The target is a RelE/ParE family toxin from a type II toxin-antitoxin system of Brevundimonas, possibly a single domain of it. The binder is an antibody Fv.

Target sequence: MNIEFAQRALQDMRAQTDFIAGDKPGAALMVASRIESSIRNLSEFPNLGRAGSRAGTRELRVPKTPFIVVYRIAKSKVVILRIRHAAQNWR

Starting design: VH: EVQLVQSGAEVKKPGASVKVSCEASGYNIAKFIMNWVRQATGQGPEWMGWMFMRYRAFGYAQKFQGRVTLTGDTSISTAYMELSSLRSEDTAVYYCARSNTTRLFLMDWKLDLWGRGTLVTVSS VL: DIVMTQSPSILSASVGDRVTITCRASQTVSDSLAWYQQKPAEAPKLLIYKASNLYSGVPSRFSGSGSGTEFTLTISSLQPDDFGIYYCQQNYFSDLNFGQGTKVEIK

Folding the sequences together gives this model.
Amino acid sequence: MNIEFAQRALQDMRAQTDFIAGDKPGAALMVASRIESSIRNLSEFPNLGRAGSRAGTRELRVPKTPFIVVYRIAKSKVVILRIRHAAQNWR
Amino acid sequence: EVQLVQSGAEVKKPGASVKVSCEASGYNIAKFIMNWVRQATGQGPEWMGWMFMRYRAFGYAQKFQGRVTLTGDTSISTAYMELSSLRSEDTAVYYCARSNTTRLFLMDWKLDLWGRGTLVTVSS
Amino acid sequence: DIVMTQSPSILSASVGDRVTITCRASQTVSDSLAWYQQKPAEAPKLLIYKASNLYSGVPSRFSGSGSGTEFTLTISSLQPDDFGIYYCQQNYFSDLNFGQGTKVEIK
């Protein structure tokens, strides 16, 4: 399945990138690799995440990171809605 | 040499669709984000959307959501932008432009390689 | 939507002049701002990224400064090859908005 990024999810990726790269650039590369691998898994296994807190959404924890991918399954694609930190409240 | 070669100018009627091609040479098209930008005469550029073929990932600017479709074919090193339900206001030069980043999460949005543009004219 | 406003719209200057173009963002974009040069019938070319970083191969007479909502592009000594239209672009928000352009004409 193809992966569509909502504008807000893209903004989330940039915000998390800036935070990590400012502190530990090597850690940013490791986190990026894990998020990328998790998103690839959703392309093949779209039901891998658990039911999300909002109706129609699913949540996938990115292994060995504090990040959670919030998404929905549409007709022929997965739509990434948010990429949030597990300790953060989000809407 | 690294370059983007776009398809030739097109003339369309209102309500039709147009599909512009962008062939990359000198690099692997799948490893970098491809953007699409248009520019009407006398106007500033306007970003339309992006595609990262390696990850089958894409996104569209809100203004074009529902009318634009980005696709690609790595076997011929080519990206495509299709715009449907054309209006006279869609008359513009359409550019493909590369972001020099190989990472989905650590994207860099500066546009450092541009095609020469494809003029699309929509006239009744 | 982030509105990027450039001033002046048109700037006439002589070879050797110091030229300054201003770009204002409707909300803070941190330092995530790029400048492009566009000559007639050509695609834009990247000059400056992240407000002040000179892109590879761009002459050192070009410089950028600013952060937040106010940014400037400066050409320290205008050359004949520098005529054209200059655009700023914010890339802090995913909308990637461009300014309306500043045309630099040789007097």

Numbering is sequential along each chain. Binder residues are marked heavy-chain or light-chain, and unmarked residues belong to the target.

The starting design grips with three loops. In CDR-H2, heavy-chain Arg56 and Phe58 pair backbone to backbone with the target strand running from Ile3 to Phe5. In CDR-H3, heavy-chain Phe105 and Leu106 lie against the helices carrying Thr17 and Ala32, while heavy-chain Arg103 forms a salt bridge with Glu36. CDR-L3 follows the helix bearing Gln7, Gln11 and Arg14.

Each candidate is compared with the parent, the best design up to that point. All structures and effects come from computational prediction, and none has been measured.

## Candidate 1

Does heavy-chain L106D with light-chain D95T weaken binding? No, predicted binding looks unaffected, and the parent stays. Heavy-chain Leu106 rests on Thr17, Leu29 and Ala32, whereas aspartate finds no lasting partner. Light-chain Thr95 settles against Gln7, and heavy-chain Met107 reaches Arg14, so gains may offset losses.

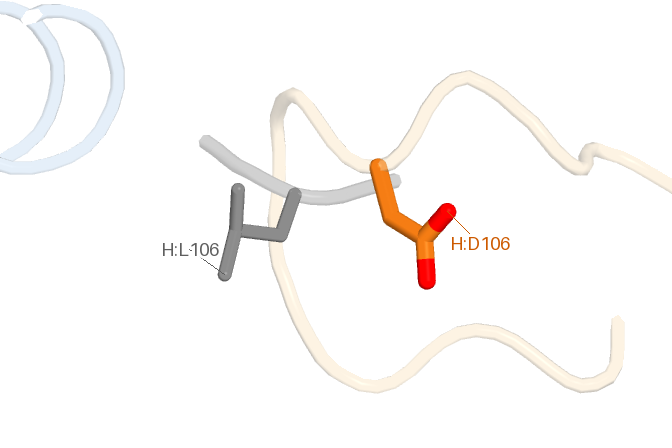
Heavy-chain L106D, with the old binder laid onto the new pose, shows the old side chain in gray and the new in orange, with no target residue (blue in later views) near enough to draw. Here and below, any dashes link polar atoms that lie close in one sampled model; a bond that most other predictions lack is treated as absent in the text.

## Candidate 2

Would heavy-chain L106Q with light-chain Y92W strengthen the grip? No, modelled binding stays roughly where it was, so neither edit is kept. Heavy-chain Gln106 gives up the leucine's packing and only grazes Arg14. The larger ring of light-chain Trp92 reaches Asp18, perhaps compensating.

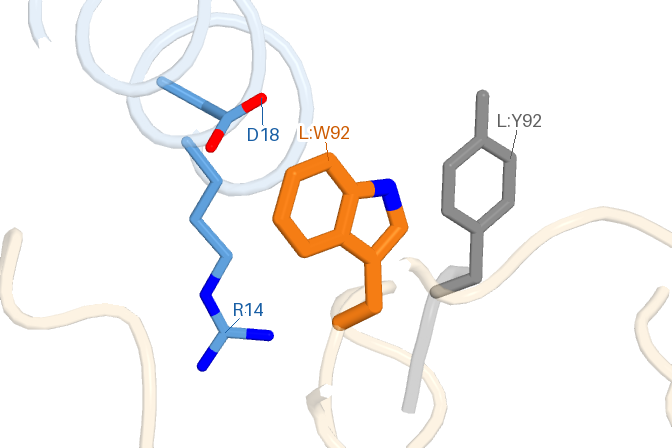
Light-chain Y92W is shown with target Arg14 and Asp18.

## Candidate 3

If heavy-chain F58W were adopted, would it be worth keeping? No, predicted binding declines. Tryptophan preserves the backbone bonds to Ile3 and Phe5, touches Asn2 and adds a hydrogen bond to Glu4, but no longer packs on Ile3. The bulkier ring may fit this strand less well, despite the extra bond.

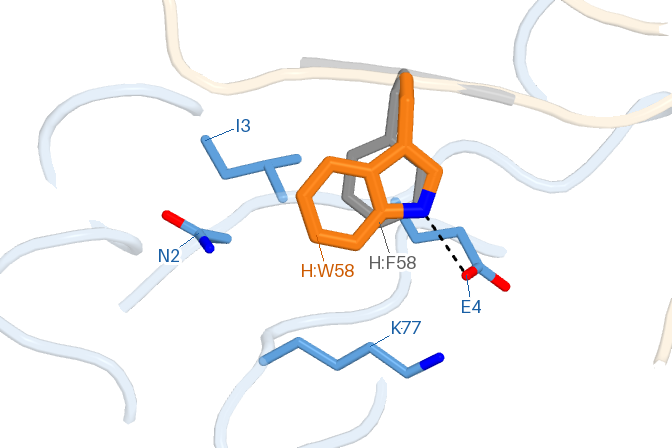
Heavy-chain F58W is shown with target Asn2, Ile3, Glu4 and Lys77.

## Candidate 4

Does heavy-chain R56D with heavy-chain G59N weaken binding? Yes, sharply in the prediction, and both are dropped. Heavy-chain Asp56 keeps the arginine's contacts with Asn2 and Ile3. Where glycine hardly met the target, heavy-chain Asn59 bonds to Gln7 and the Phe5 backbone, but the light chain loses hydrogen bonds to Arg14 and the Gln7 backbone. The added side chain may crowd the light chain, though the charge reversal could also be responsible.

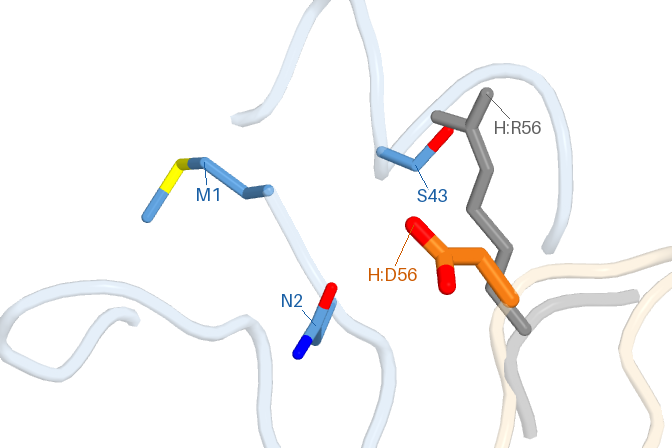
Heavy-chain R56D is shown with target Met1, Asn2 and Ser43.

## Candidate 5

Would heavy-chain M107S with light-chain S94A strengthen the grip? Yes, binding is predicted to strengthen, and this becomes the parent. Neither heavy-chain Met107 nor its replacement holds a steady contact here. Light-chain Ala94 lacks the serine's hydroxyl, yet bonds to Gln7 and Gln11 through its backbone and adds packing on Gln11 to that on Leu10. A small nonpolar group may suit this helix face, but the two edits cannot be separated.

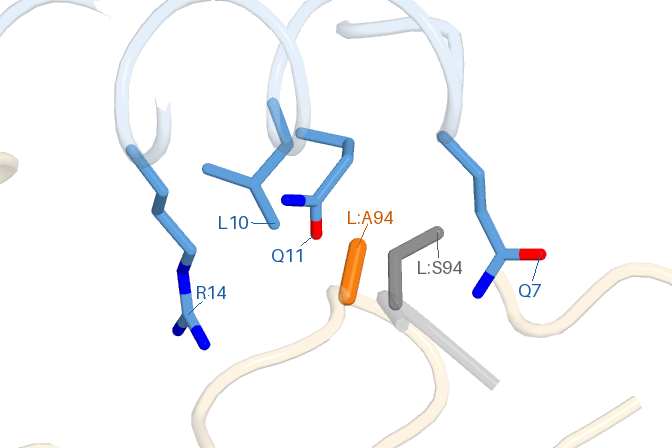
Light-chain S94A is shown with target Gln7, Leu10, Gln11 and Arg14.

## Candidate 6

If heavy-chain R54K and F105Y were adopted, would they be worth keeping? No, computed binding declines. Heavy-chain position 54 makes no lasting contact as arginine or lysine. Heavy-chain Tyr105 extends to Leu29 but loses its backbone bond to Glu36. Nearby, heavy-chain Arg103 leaves Leu29, and heavy-chain Leu106 leaves Thr17 and Ala28.

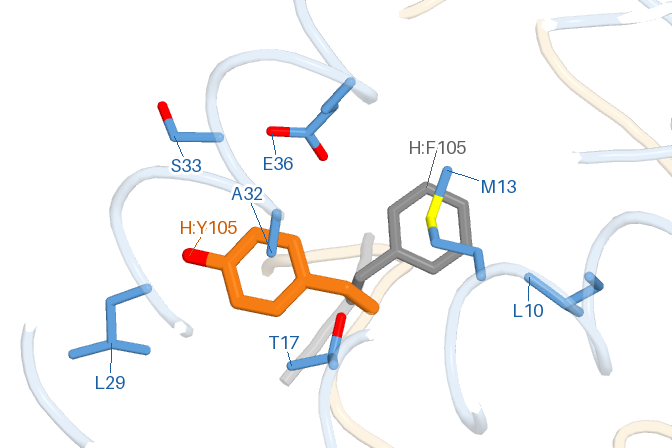
Heavy-chain F105Y is shown with target residues including Met13, Leu29, Ala32 and Glu36.

## Candidate 7

Does heavy-chain F58L with heavy-chain R103N weaken binding? Yes, the predicted drop is large, and the parent stays. Heavy-chain Leu58 maintains the strand pairing but stops packing on Asn2 and Ile3. Heavy-chain Asn103, short and neutral, loses the Glu36 salt bridge and the contacts with Leu29 and Ser33. Heavy-chain Leu104 and Phe105 also lose their backbone bonds to Glu36, suggesting that both loops loosen.

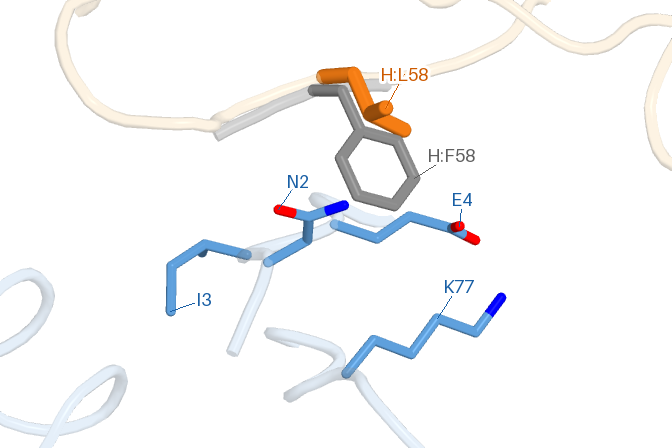
Heavy-chain F58L is shown with target Asn2, Ile3, Glu4 and Lys77.

## Candidate 8

Would heavy-chain F105S with light-chain F93D strengthen the grip? No, the modelled grip is far weaker, and both are discarded. Heavy-chain Ser105 trades packing on Ala32 and Glu36 for a side-chain hydrogen bond to Glu36, and heavy-chain Leu106 leaves Thr17 and Ala28. Light-chain Asp93 only brushes Gln11, where the ring had packed. It also puts negative charge on the helix carrying Asp18, which may be unfavorable.

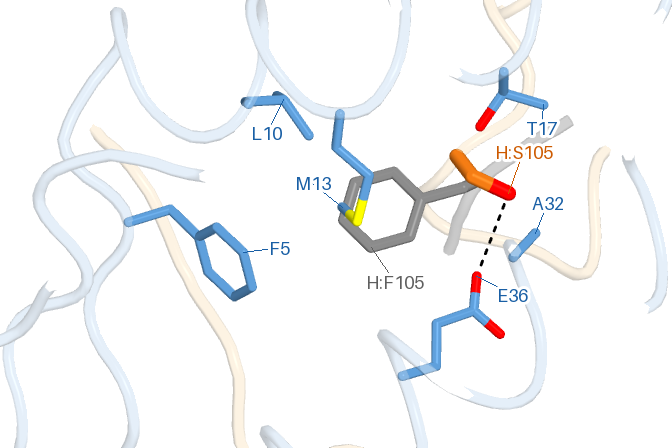
Heavy-chain F105S is shown with target residues including Met13, Thr17, Ala32 and Glu36.

## Candidate 9

If heavy-chain F105Y were adopted alone, would it be worth keeping? No, predicted binding declines. As in candidate 6, tyrosine gains Leu29 and loses the Glu36 backbone bond, while its neighbors lose the same packing. This edit is therefore enough to do the damage, probably because the added hydroxyl shifts the loop against the helices.

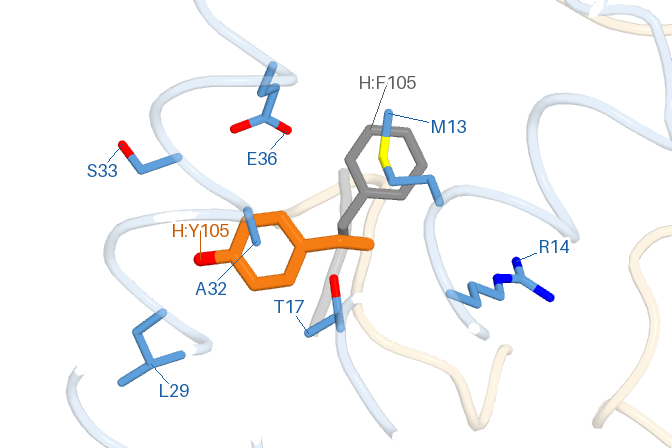
Heavy-chain F105Y is shown with target residues including Thr17, Leu29, Ala32 and Glu36.

## Candidate 10

Does heavy-chain Y55L with heavy-chain F105A weaken binding? No, it strengthens predicted binding, giving a new parent. Heavy-chain Leu55 keeps the tyrosine's contact with Arg40 and adds Glu36, both of which offer carbon stems to pack against. Heavy-chain Ala105 gives up Ala32 and Glu36 but stays on Met13 and gains Thr17, including a backbone hydrogen bond. Removing the ring may let the loop settle closer, although either edit could supply the gain.

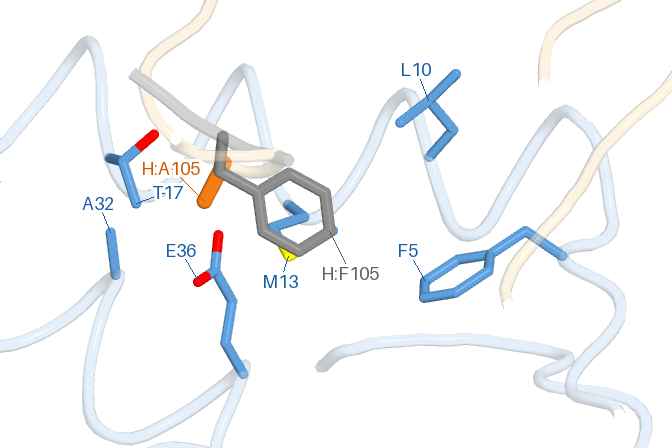
Heavy-chain F105A is shown with target residues including Met13, Thr17, Ala32 and Glu36.

## Candidate 11

Would heavy-chain A105Q with light-chain Y92A strengthen the grip? No, the computed grip weakens, so the parent stands. Heavy-chain Gln105 reaches Ala32 and bonds to its backbone, but loses the bond to Thr17. Heavy-chain Leu104 loses its Glu36 bond and heavy-chain Leu106 leaves Thr17 and Ala28, as though the longer side chain displaces them. Light-chain position 92 touches the target only faintly either way.

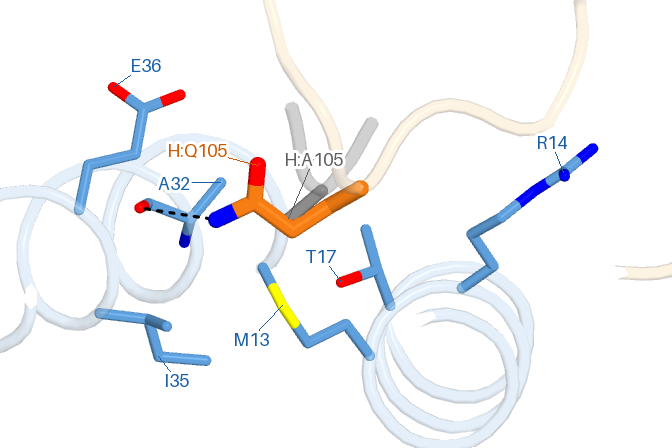
Heavy-chain A105Q is shown with target residues including Met13, Thr17, Ala32 and Glu36.

## Candidate 12

If heavy-chain F58V and L106D were adopted, would they be worth keeping? Not especially; predicted binding barely changes, and neither is retained. Heavy-chain Val58 preserves the strand pairing but packs only on Glu4, while heavy-chain Ala57 and Tyr60 pick up Ile3 and Glu4. Valine's preference for strands may help. Heavy-chain Asp106 abandons the leucine's packing, again with no evident net cost.

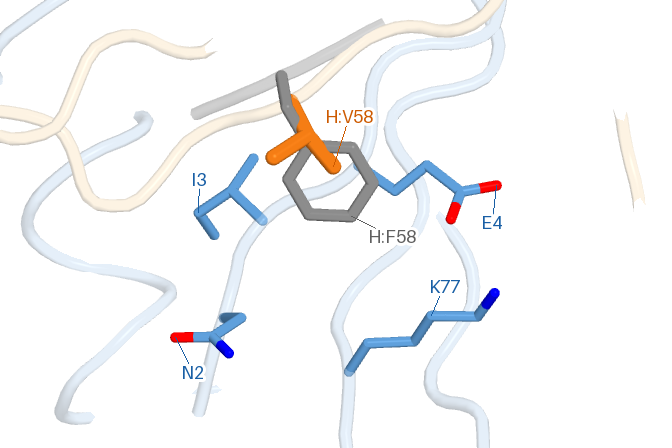
Heavy-chain F58V is shown with target Asn2, Ile3, Glu4 and Lys77.

## Candidate 13

Does heavy-chain R103K with heavy-chain A105D weaken binding? No, modelled binding looks unaffected, and the parent remains. Heavy-chain Lys103 loses the Glu36 salt bridge, and heavy-chain Asp105 lets go of Met13 and Thr17. Heavy-chain Leu106, heavy-chain Ser107 and light-chain Ser32 all gain contact with Arg14, which may make up the difference. The salt bridge appears dispensable here.

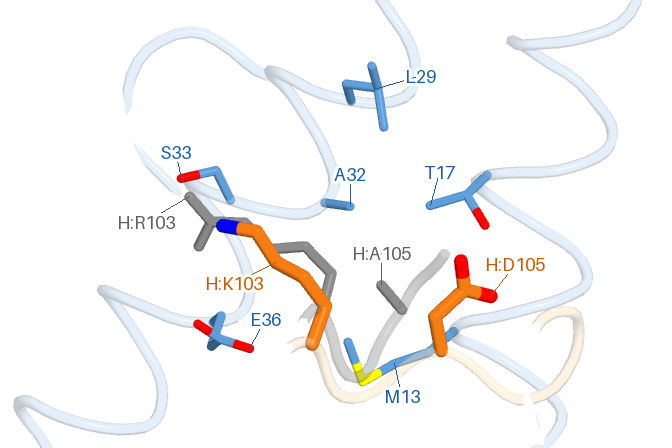
Heavy-chain R103K and A105D are shown with target residues including Met13, Thr17, Ser33 and Glu36.

## Candidate 14

Would heavy-chain L55E with heavy-chain L106V strengthen the grip? No, the predicted grip weakens, and both are dropped. Heavy-chain Glu55 exchanges packing on Glu36 and Arg40 for a salt bridge with Arg40, while heavy-chain Val106 loses the leucine's packing. Other candidates tolerate that second loss, so suspicion falls on the glutamate, whose charge Glu36 may repel.

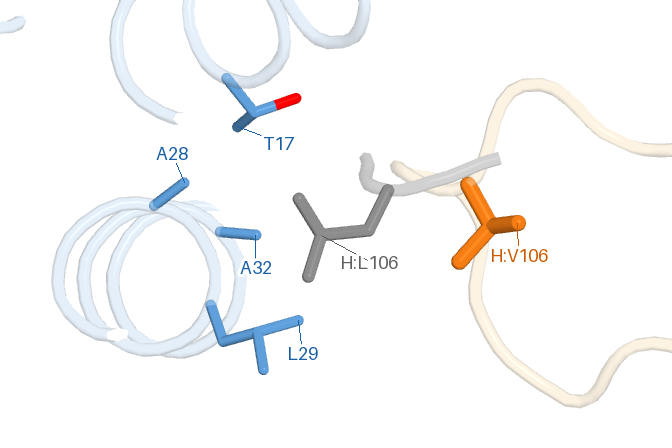
Heavy-chain L106V is shown with target Thr17, Ala28, Leu29 and Ala32.

## Candidate 15

If light-chain N91K were adopted, would it be worth keeping? Not especially; computed binding barely moves, so it is left out. Both residues bond to Arg14 through their own backbone, which probably explains why the side chain matters little.

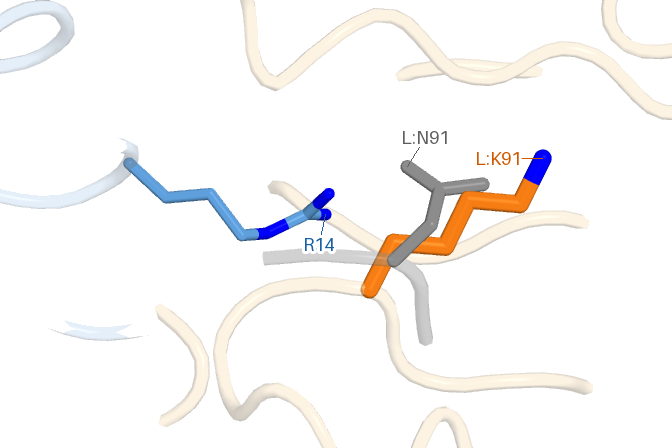
Light-chain N91K is shown with target Arg14.

## Candidate 16

Does heavy-chain F52V with heavy-chain F58Q weaken binding? Yes, in the prediction it does, and the parent stays. Heavy-chain Gln58 keeps the strand pairing and adds a bond to the Ile3 backbone, but loses the ring's packing on Asn2, Ile3 and Glu4. Heavy-chain position 52 has no steady target contact, although shrinking it could affect the loop's shape.

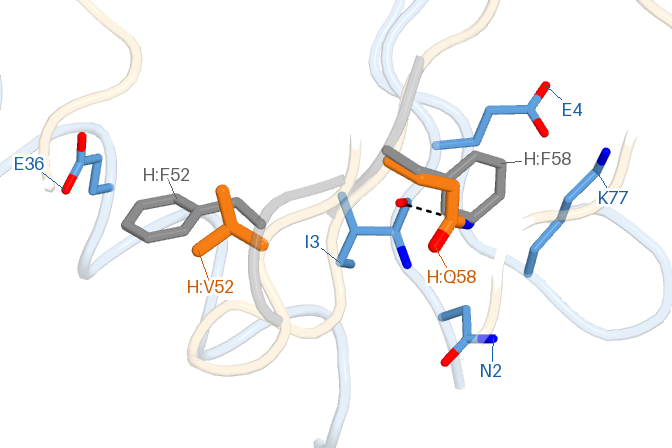
Heavy-chain F58Q and F52V are shown with target residues including Ile3, Glu4 and Glu36.

## Candidate 17

Would heavy-chain L104I with heavy-chain W109L strengthen the grip? No, modelled binding weakens, so neither is kept. Heavy-chain Ile104 still meets Phe5 and Met13, and heavy-chain Leu109 still meets Arg14, but both lose Leu10. New backbone bonds appear, yet light-chain Asn91 loses its bond to Arg14. Poorer coverage of the nonpolar Leu10 is a plausible cause.

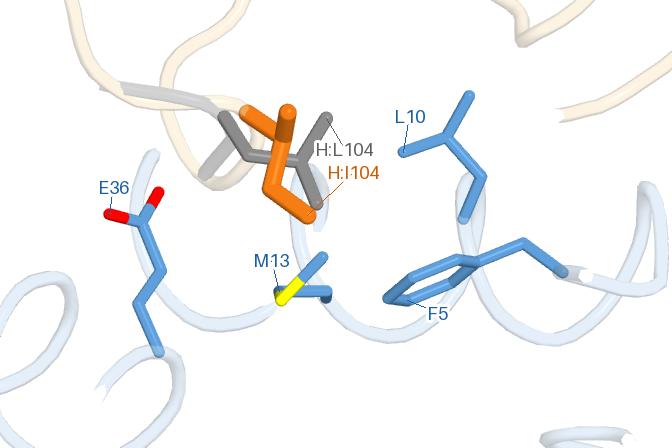
Heavy-chain L104I is shown with target Phe5, Leu10, Met13 and Glu36.

## Candidate 18

If light-chain F93R were adopted, would it be worth keeping? Yes, predicted binding improves, and it is carried forward. Phenylalanine packs only on Gln11. Arginine lies along Gln11, Arg14 and Ala15, bonds to Arg14 through its backbone and forms a salt bridge with Asp18. Its long stem and positive tip seem matched to this helix, consistent with the poor showing of candidate 8, which has aspartate here.

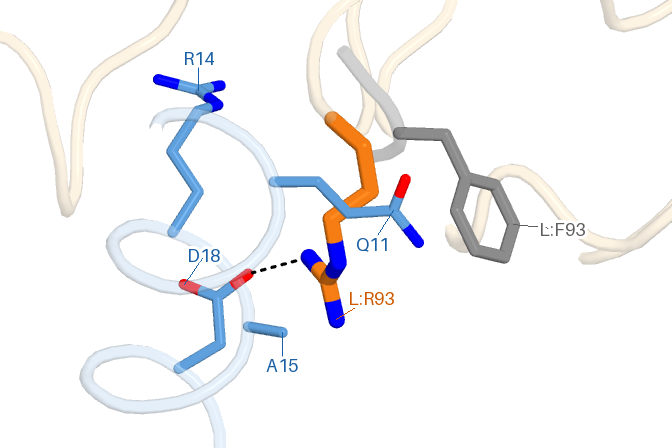
Light-chain F93R is shown with target Gln11, Arg14, Ala15 and Asp18.

## The resulting design

Candidate 18 is the best overall, combining heavy-chain Y55L, F105A and M107S with light-chain F93R and S94A. It is predicted to bind far better than the starting design, and its interface is modelled with confidence.

Final design: VH: EVQLVQSGAEVKKPGASVKVSCEASGYNIAKFIMNWVRQATGQGPEWMGWMFMRLRAFGYAQKFQGRVTLTGDTSISTAYMELSSLRSEDTAVYYCARSNTTRLALSDWKLDLWGRGTLVTVSS VL: DIVMTQSPSILSASVGDRVTITCRASQTVSDSLAWYQQKPAEAPKLLIYKASNLYSGVPSRFSGSGSGTEFTLTISSLQPDDFGIYYCQQNYRADLNFGQGTKVEIK

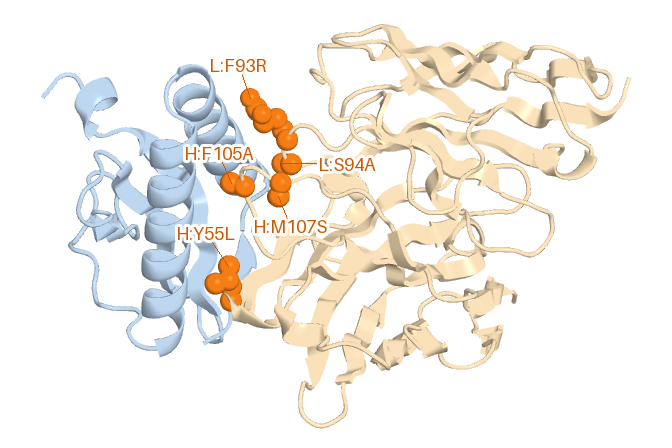
The whole final complex shows the target in pale blue, the binder in pale orange and the side chains that differ from the start as orange spheres.

## What this target wants

Along the Ile3 to Phe5 strand, the predictions favor backbone pairing through heavy-chain Arg56 and Phe58. Phenylalanine is the safest choice at heavy-chain position 58, with valine tolerated in one pairing and tryptophan unfavorable.

Over Phe5, Leu10 and Met13, they favor nonpolar cover from heavy-chain Trp50, Leu104 and Trp109. The preferred designs also have small residues at heavy-chain 105 and light-chain 94, and leucine at heavy-chain 55 against Glu36 and Arg40, although each arrived with a second edit.

Near Asp18, the long, positive light-chain Arg93 gives the one gain traceable to a single edit. Arg14 is a hub, hydrogen-bonded in the final model by heavy-chain Leu104 and Ser107 and light-chain Asn91 and Arg93. Heavy-chain 106 and light-chain 91 appear more forgiving of change.

The predictions argue against tyrosine at heavy-chain 105 and, less certainly, against acidic residues at heavy-chain 55 or light-chain 93 and the heavy-chain R56D and G59N pair. Avoid judging an edit by one new hydrogen bond or salt bridge, since several candidates gain one, lose packing nearby and are predicted to bind less well.